# An antibody Fv against a DUF7660 protein from Ornithobacterium rhinotracheale

The surface covered by this antibody was mostly helical, with a hydrophobic patch beside several acidic side chains. It belonged to a DUF7660 domain-containing protein from Ornithobacterium rhinotracheale, possibly just one domain of it. All structures and outcomes here reflect a prediction model's judgment, and none was measured in a lab.

Target: MKTDNIYEFAKKVTSKQDFIQFLTFLIDDYKNKNDWVNDTIDLFLDGMMGYIQDSLTDEISWKNLTEIFLAAKVYE

Starting Fv: VH: QVQLVQSGAEVKKPGSSVKVSCKTSGGNFEFSNLNWVRQAPGQGPEWMGRVVSYEDTTNYAQKFQGRITITADKSTSTAYMELSSLTSEDTAIYYCARLHYGLGKSGLGYWGQGTLVTVSS VL: QSVLTQPPSASGTPGQRVTISCSGSSSNIGDNSMNWYQHLPGTAPKLLMSSNDYRPSGVPARFSGSKSGTSASLAISGLRSEDEADYYCASRNINTLIFVFGGGTKLTVL

Folding the sequences together gives this model.
């Protein structure tokens, strides 16, 4: 698990395969619980909803999905 | 507790630029939604724009397009607003404000103390 | 451009209920979340109501909000002298996330 690695990787995601790899890193990140504010499924989903609601998101891409998931872990 | 502390008052000449800082403490800065609102004498507040700190994603009010730049510096947890080509109509108190979210509800919940910018000949 | 219209002033006596209106359109009130801000001169604005009727922690229960059609309303029951302030409605467009503020209502407590 490395927070800097997952953020650096997320910026480079362009494909389905990249996003699957990102999820592998996010699972590991959760298991080590680094910097998770929203660490239950209901808190995570609420954080995701809040970030989507508050941010301008015109279309879904593999890259901006990583942003949404990373925000979901901490957004409040 | 989240706190926002702004840079001090400024006196500027027409045609110049001003850059106001907003240092934050407390809370998570990484995905912060930081807004700038000004209020001129005798007028209601006017939203100028915002930055989302993650990748400096910005959105500006149409009125300020071309004159405003809003940035965020994650290393210092500080947002900046720069306004160029100042006229006397830009004399106002400038506020930074952070969006607060909870349980589906959002609003500008945290405000800086304000920065008076006076533009005079 | 869409404008949120508030009465420029309102007044009441201690203990009364006062209502401050905010009129707009379907595009700025009807479909959007409405906030209210209290502004005491010499201080920063304070978020008073969010999401039309939600009262943030620390805001007295005598403040309430509502939205109907193209109008929003702030009500203050049990009016107190410290409620003398400027009050602003604001909307945020759900798609563009642009904030629009009303011109404000100066509340005087007689």
């Amino acid at each position: 698990m490395k927070t800097d690695n997952i953020y650096e990787f997320a910026k480079k995601v362009t494909s389905k395969q990249d996003f699957i790899q990102f999820l592998t890193f996010l699972i590991d990140d959760y298991k080590n619980k680094n910097d998770w504010v929203n660490d239950t499924i209901d808190l995570f989903l609420d954080g995701m909803m809040g970030y989507i609601q508050d941010s301008l998101t015109d279309e879904i891409s593999w890259k901006n999905l990583t942003e949404i998931f990373l925000a979901a872990k901490v957004y409040e | 507790q989240v706190q926002l502390v702004q840079s001090g008052a400024e006196v500027k000449k027409p045609g110049s630029s001003v850059k106001v800082s907003c240092k934050t403490s407390g809370g998570n800065f990484e995905f912060s939604n930081l807004n700038w609102v000004r209020q001129a004498p005798g007028q209601g507040p006017e939203w100028m724009g915002r930055v989302v700190s993650y990748e400096d994603t910005t959105n500006y009010a149409q009125k300020f397009q071309g004159r405003i730049t809003i940035t965020a510096d994650k290393s210092t947890s500080t947002a900046y607003m720069e306004l160029s080509s100042l006229t006397s109509e830009d004399t106002a108190i400038y506020y930074c404000a952070r969006l607060h979210y909870g349980l589906g509800k959002s609003g500008l919940g945290y405000w800086g103390q304000g920065t008076l910018v006076t533009v005079s000949s | 451009q869409s404008v949120l219209t508030q009465p420029p002033s309102a007044s009441g006596t201690p203990g009364q209920r006062v209502t401050i209106s905010c009129s707009g359109s379907s595009s700025n009130i009807g479909d959007n979340s409405m906030n209210w801000y209290q502004h005491l001169p010499g201080t920063a604005p304070k978020l008073l109501m969010s999401s039309n009727d939600y009262r943030p922690s620390g805001v007295p229960a005598r403040f309430s909000g509502s939205k109907s059609g193209t109008s929003a309303s702030l009500a203050i029951s049990g009016l107190r002298s410290e409620d003398e302030a400027d009050y602003y409605c604001a909307s945020r467009n759900i798609n563009t996330l642009i904030f629009v503020f009303g011109g404000g209502t100066k509340l005087t407590v007689l």

Numbering is sequential along each chain. Antibody residues are marked heavy or light, and all others are the target's. Each step added two mutations to the template, the best design so far, so neither could be judged alone.

## The hydrophobic patch and its rim

Step 1 combined heavy Tyr54Glu in CDR-H2, where the ring lay against Glu67 and Leu70, with heavy Leu99Val in CDR-H3, beside Asp54. The pair was expected to reduce affinity sharply. No reliable complex emerged, though a carboxylate near Glu67 could plausibly have been repelled.

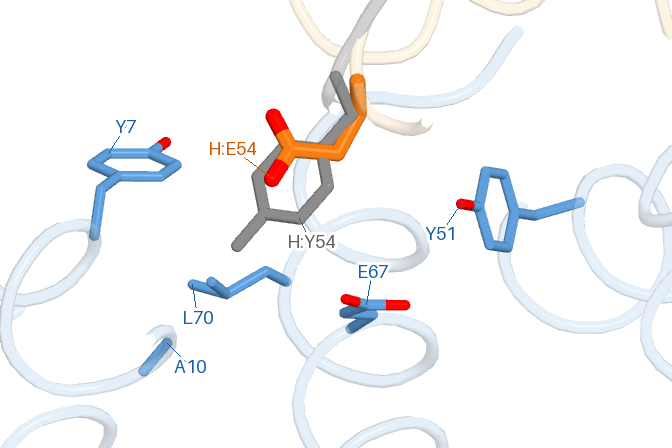
Heavy Tyr54Glu near Glu67 and Leu70, with the old side chain gray, the new one orange and target residues blue. Each close-up shows one of several predicted models, with close polar atoms joined by dashes; the text follows the consensus of the predictions, so the two can differ.

Step 2 replaced the same ring through heavy Tyr54Gln and added light Thr96Phe, at a CDR-L3 position without steady contact. By the model, this design was less likely to bind. The glutamine only grazed Glu67 and the phenylalanine found no lasting partner, so uncovering Leu70 may have been the cost.

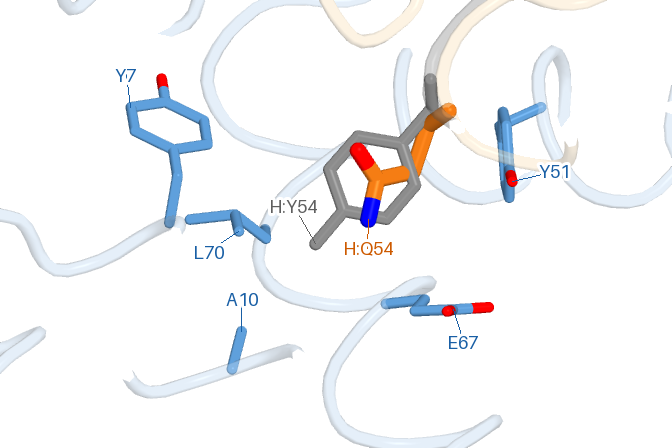
Heavy Tyr54Gln with Tyr7, Glu67 and Leu70.

Step 3 paired heavy Phe31Leu with light Leu97Asp. The CDR-H1 phenylalanine had nestled among Tyr7, Tyr51, Leu70, Ala71 and Val74, while the leucine touched Asp54 and Ser55. Binding became far less likely, by the model, which could not settle on a pose. A smaller hydrophobe and an acid facing Asp54 were both possible causes.

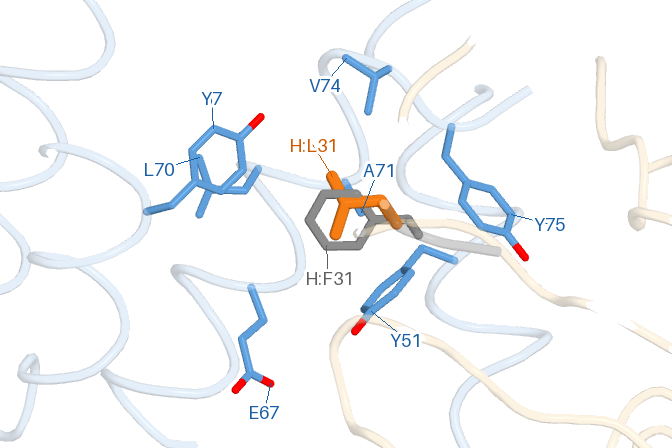
Heavy Phe31Leu among Tyr51, Leu70, Ala71 and Val74.

## CDR-H3 and the surrounding loops

Step 4 made heavy Asn28Met, which rested on Val74, and heavy Leu103Tyr, which just brushed Asp46. These mutations were expected to enhance affinity, and the design became the template. The methionine reached Asp35 as well as Val74. The tyrosine hydrogen-bonded to Asp42, lay against Leu43 and Asp46, and bonded to Asp46 through its backbone. Both larger side chains probably covered useful surface, and a hydroxyl suits an acidic neighbour. Heavy Tyr54 also shifted toward Tyr7 and Lys11.

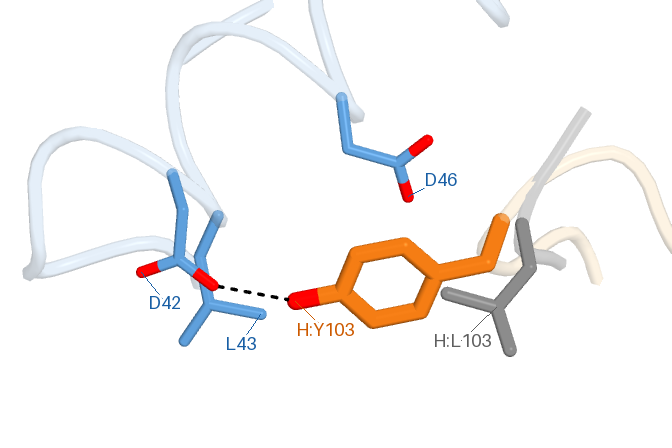
Heavy Leu103Tyr with Asp42, Leu43 and Asp46.

Step 5 tried heavy Tyr101Met and light Leu97Val. The tyrosine had hydrogen-bonded to Asp46 and lain across Gly50, Tyr75 and Glu76, and the leucine now touched Asp54 and Leu56. A large drop in affinity was expected. Methionine kept Gly50, Tyr75 and a backbone bond to Glu76 but lost Asp46, valine lost Leu56, and heavy Tyr103 released Asp42. The loop's hold on the acids seemed to have loosened.

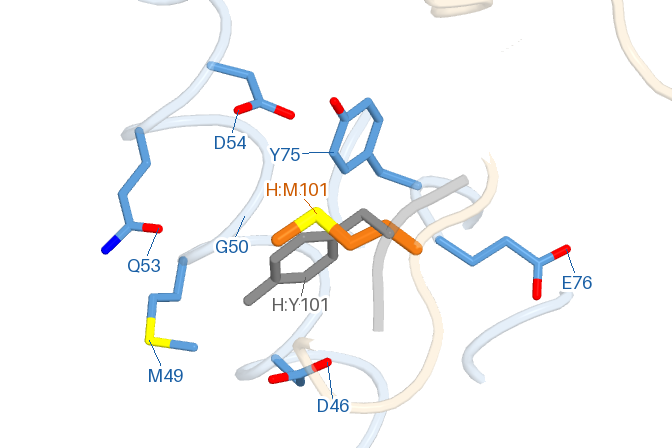
Heavy Tyr101Met near Asp46, Gly50, Tyr75 and Glu76.

Step 6 introduced heavy Glu30Lys and heavy Tyr54Lys. Both old residues touched Tyr7, and the tyrosine also bonded to its backbone and contacted Lys11 and Leu70. The model judged this variant much less likely to bind and placed it nowhere reliably. Losing the ring, or adding positive charge near Lys11, could have been responsible.

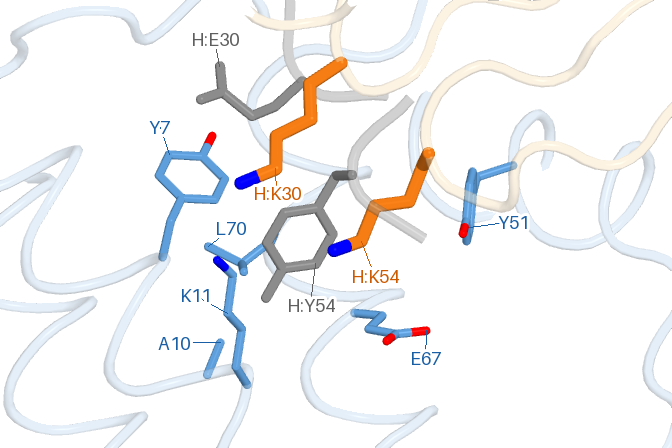
Heavy Tyr54Lys and heavy Glu30Lys near Tyr7, Lys11 and Leu70.

In step 7, heavy Tyr103Trp altered the contact with Asp42, Leu43 and Asp46, and light Arg92Ser replaced the salt-bridge partner of Asp54. Expected affinity fell steeply. There was no dependable pose to inspect, but the pair had removed both a hydroxyl and a positive charge suited to acids.

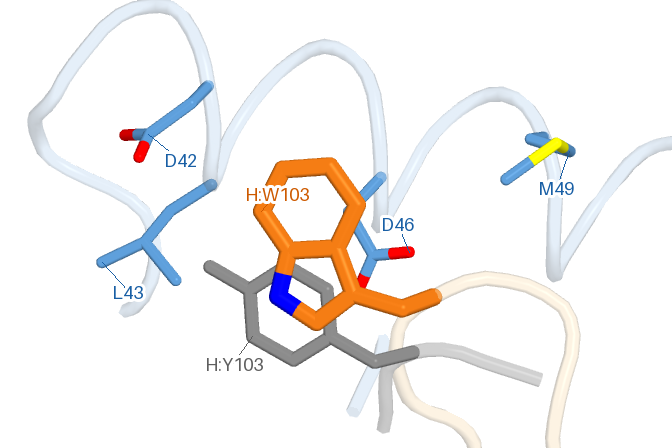
Heavy Tyr103Trp beside Asp42, Leu43 and Asp46.

Step 8 combined heavy Tyr101Lys, at the ring spanning Asp46 to Glu76, with light Leu97Asn, next to Asp54 and Leu56. By the model, binding was far less likely. Lysine bonded to Asn38 and retained only Glu76 of its old partners, while asparagine bonded to Asp54 and the Gln53 backbone. These polar contacts apparently could not replace the lost packing.

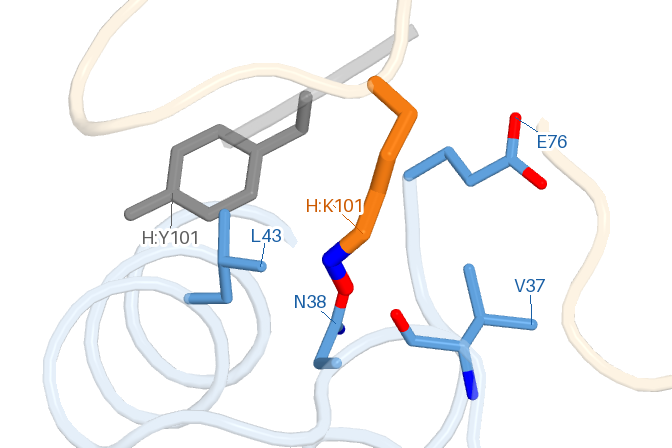
Heavy Tyr101Lys with Val37, Asn38, Leu43 and Glu76, the old binder overlaid on the new pose.

## The flanks around Tyr7 and Leu56

Step 9 made heavy Glu30Leu, against Tyr7, and light Leu97Ile, against Asp54 and Leu56. Affinity was expected to stay about the same, so the template stood. The new leucine still touched Tyr7, and isoleucine merely skimmed Gln53 and Asp54, suggesting that neither original side chain was essential.

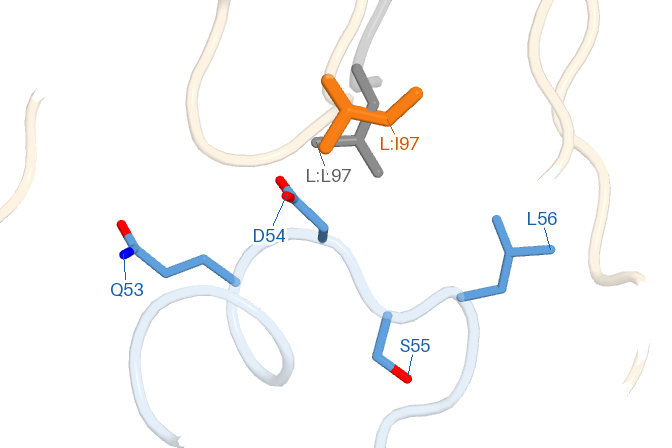
Light Leu97Ile beside Gln53, Asp54 and Leu56.

Step 10 joined heavy Tyr54Lys, at the ring on Tyr7, Lys11 and Leu70, with heavy His100Phe, which touched Glu76. This was expected to reduce affinity greatly. Both replacements made only glancing contact, and heavy Tyr101 lost its bond to Asp46. A flexible lysine probably substituted poorly for a flat ring.

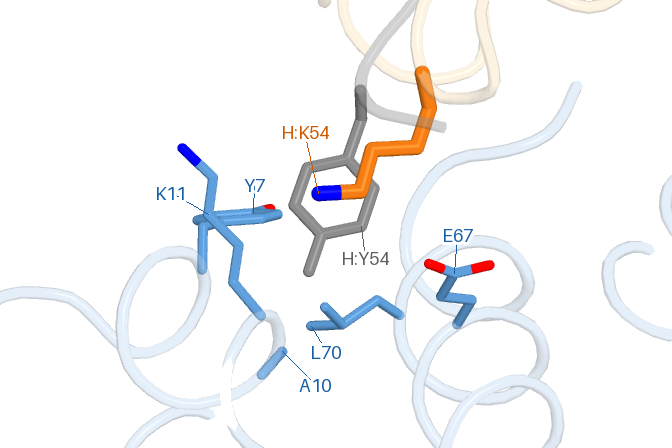
Heavy Tyr54Lys with Tyr7, Lys11, Glu67 and Leu70.

Step 11 put heavy Glu30Ser at the Tyr7 contact and light Leu97Gln at the Asp54 and Leu56 contact. The model found binding about as likely as before, and neither mutation was kept. Serine hardly reached Tyr7 or Val74, while glutamine touched Asp54 and bonded to the Gln53 backbone. Both positions seemed to accept neutral polar residues.

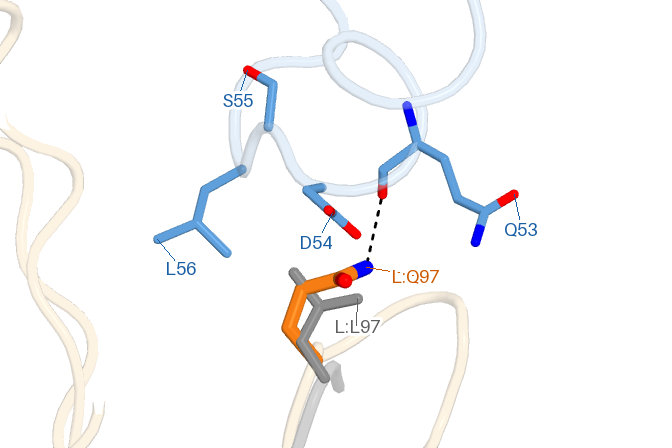
Light Leu97Gln near Gln53, Asp54 and Leu56.

Step 12 brought together heavy Tyr54Gln, at the Tyr7, Lys11 and Leu70 site, and light Leu97Val, by Asp54 and Leu56. Lower affinity was expected. Glutamine preserved the Tyr7 contacts but lost Lys11 and Leu70, and valine kept only Asp54. The backbone hydrogen bond alone appeared insufficient.

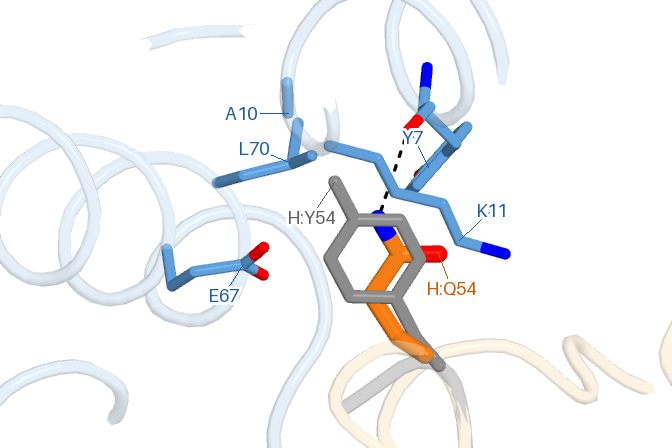
Heavy Tyr54Gln with Tyr7, Lys11 and Leu70.

## The central helices and the acidic residues

Step 13 combined heavy Phe31Leu, in the patch around Tyr51 and Leu70, with heavy Tyr101Phe, at the hydrogen bond to Asp46. The design was far less likely to bind, by the model. With no trustworthy pose, the smaller hydrophobe and the missing hydroxyl both remained suspects.

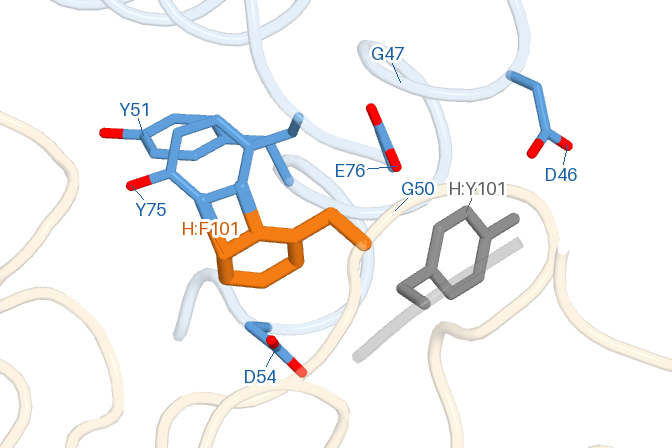
Heavy Tyr101Phe near Asp46, Gly50, Tyr75 and Glu76.

Step 14 tested heavy His100Phe, against Glu76, and light Arg92Leu, at the Asp54 salt bridge. Together they were expected to reduce affinity substantially. Phenylalanine still touched Glu76, but leucine made no steady contact, so the lost charge pair was a plausible explanation.

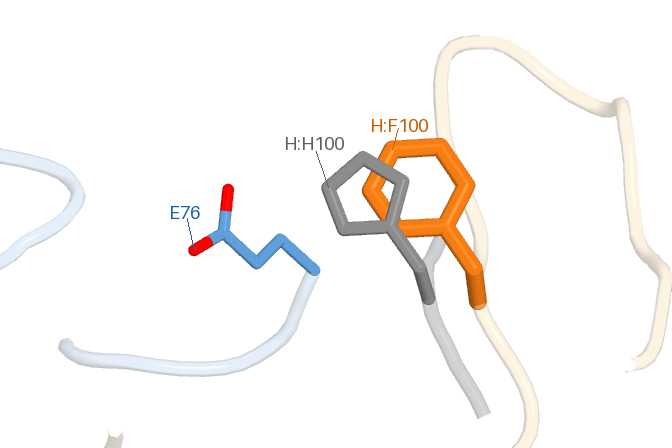
Heavy His100Phe beside Glu76.

In step 15, heavy Phe31Met replaced the ring contacting Tyr51, Glu67, Leu70, Ala71 and Val74, and heavy Asn59Ile changed a neighbour of Leu56. The model considered binding less likely. Methionine kept all those partners except Glu67, and isoleucine stayed on Leu56. The contacts explained little, although a flexible chain may fill this patch less snugly.

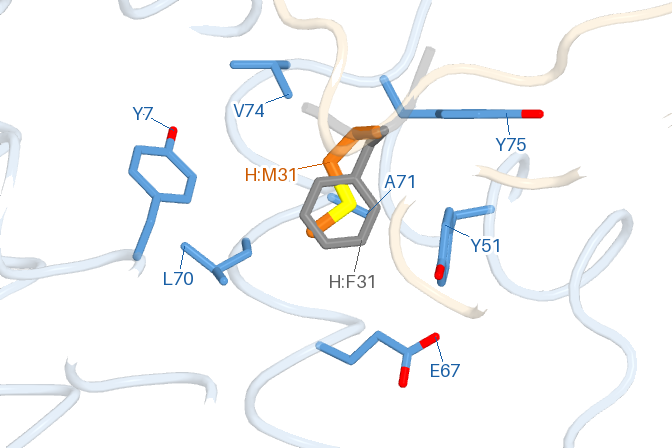
Heavy Phe31Met among Tyr51, Leu70, Ala71 and Val74.

Step 16 made heavy Tyr54Asn, at the Tyr7, Lys11 and Leu70 contact, and light Arg92Gln, opposite Asp54. Affinity was expected to be much lower. Neither amide held on to the target, presumably lacking the reach and the ring or charge of its predecessor.

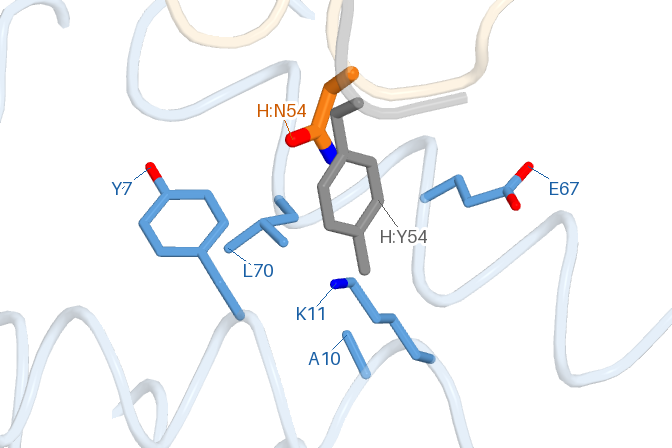
Heavy Tyr54Asn near Tyr7, Lys11 and Leu70.

Step 17 paired heavy Phe31Ser, in the hydrophobic patch, with light Thr96Trp, where threonine grazed Leu56. By the model, the chance of binding dropped sharply, and no convincing complex formed. Serine may have left the patch bare, or tryptophan may have crowded the edge.

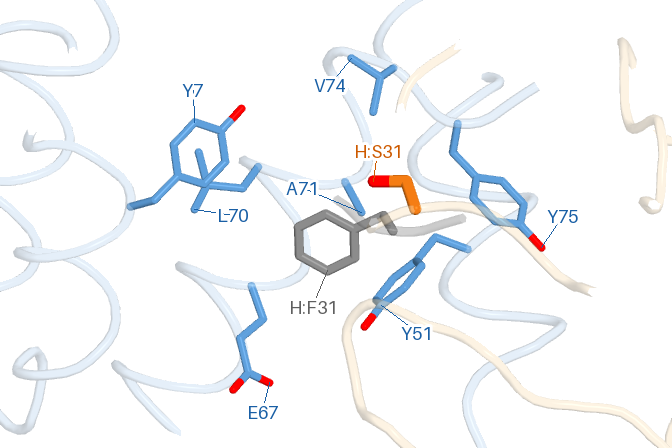
Heavy Phe31Ser with Tyr51, Leu70, Ala71 and Val74.

Step 18 combined heavy Val52Ile, which scarcely touched Tyr51, with heavy His100Arg, which rested on Glu76. The pair was expected to enhance affinity and became the template. Isoleucine packed against Asp54, heavy Glu55 regained a salt bridge with Lys63, and heavy Tyr101 added a bond to the Asp46 backbone. Arginine only brushed Glu76, so any benefit from it may have come from general attraction to the acidic surface.

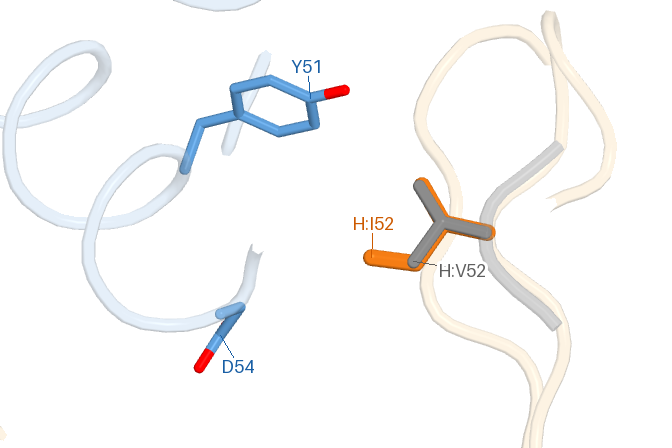
Heavy Val52Ile with Tyr51 and Asp54.

## What this target wants from a binder

The best design carried heavy Asn28Met, Val52Ile, His100Arg and Leu103Tyr. By the model it was far more likely to bind than the start, although confidence in its interface was only moderate.

Final Fv: VH: QVQLVQSGAEVKKPGSSVKVSCKTSGGMFEFSNLNWVRQAPGQGPEWMGRVISYEDTTNYAQKFQGRITITADKSTSTAYMELSSLTSEDTAIYYCARLRYGYGKSGLGYWGQGTLVTVSS VL: QSVLTQPPSASGTPGQRVTISCSGSSSNIGDNSMNWYQHLPGTAPKLLMSSNDYRPSGVPARFSGSKSGTSASLAISGLRSEDEADYYCASRNINTLIFVFGGGTKLTVL

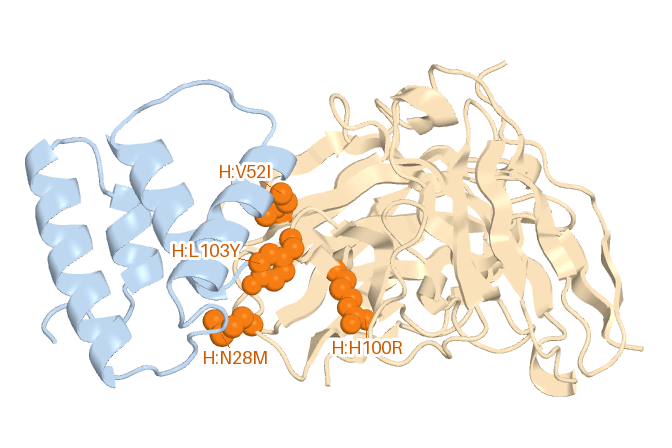
The final complex, with the target pale blue, the binder pale orange and the side chains that differ from the start as orange spheres.

The predictions favored aromatic rings at the main contacts: heavy Phe31 on Tyr51, Leu70, Ala71 and Val74, and heavy Tyr54 across Tyr7, Lys11 and Leu70. The acids were best met by hydroxyls and positive charge, with heavy Tyr101 on Asp46, heavy Tyr103 on Asp42 and light Arg92 on Asp54. Heavy Met28, Ile52 and Arg100 accompanied the predicted gains, though their individual shares were unresolved.

Heavy position 30 and light position 97 tolerated some neutral replacements. The predictions argued against giving up the rings at heavy 31, 54 and 101, the tyrosine hydroxyls facing Asp42 and Asp46, or the charge at light 92, and suggested caution about placing new acids beside Asp54 or Glu67.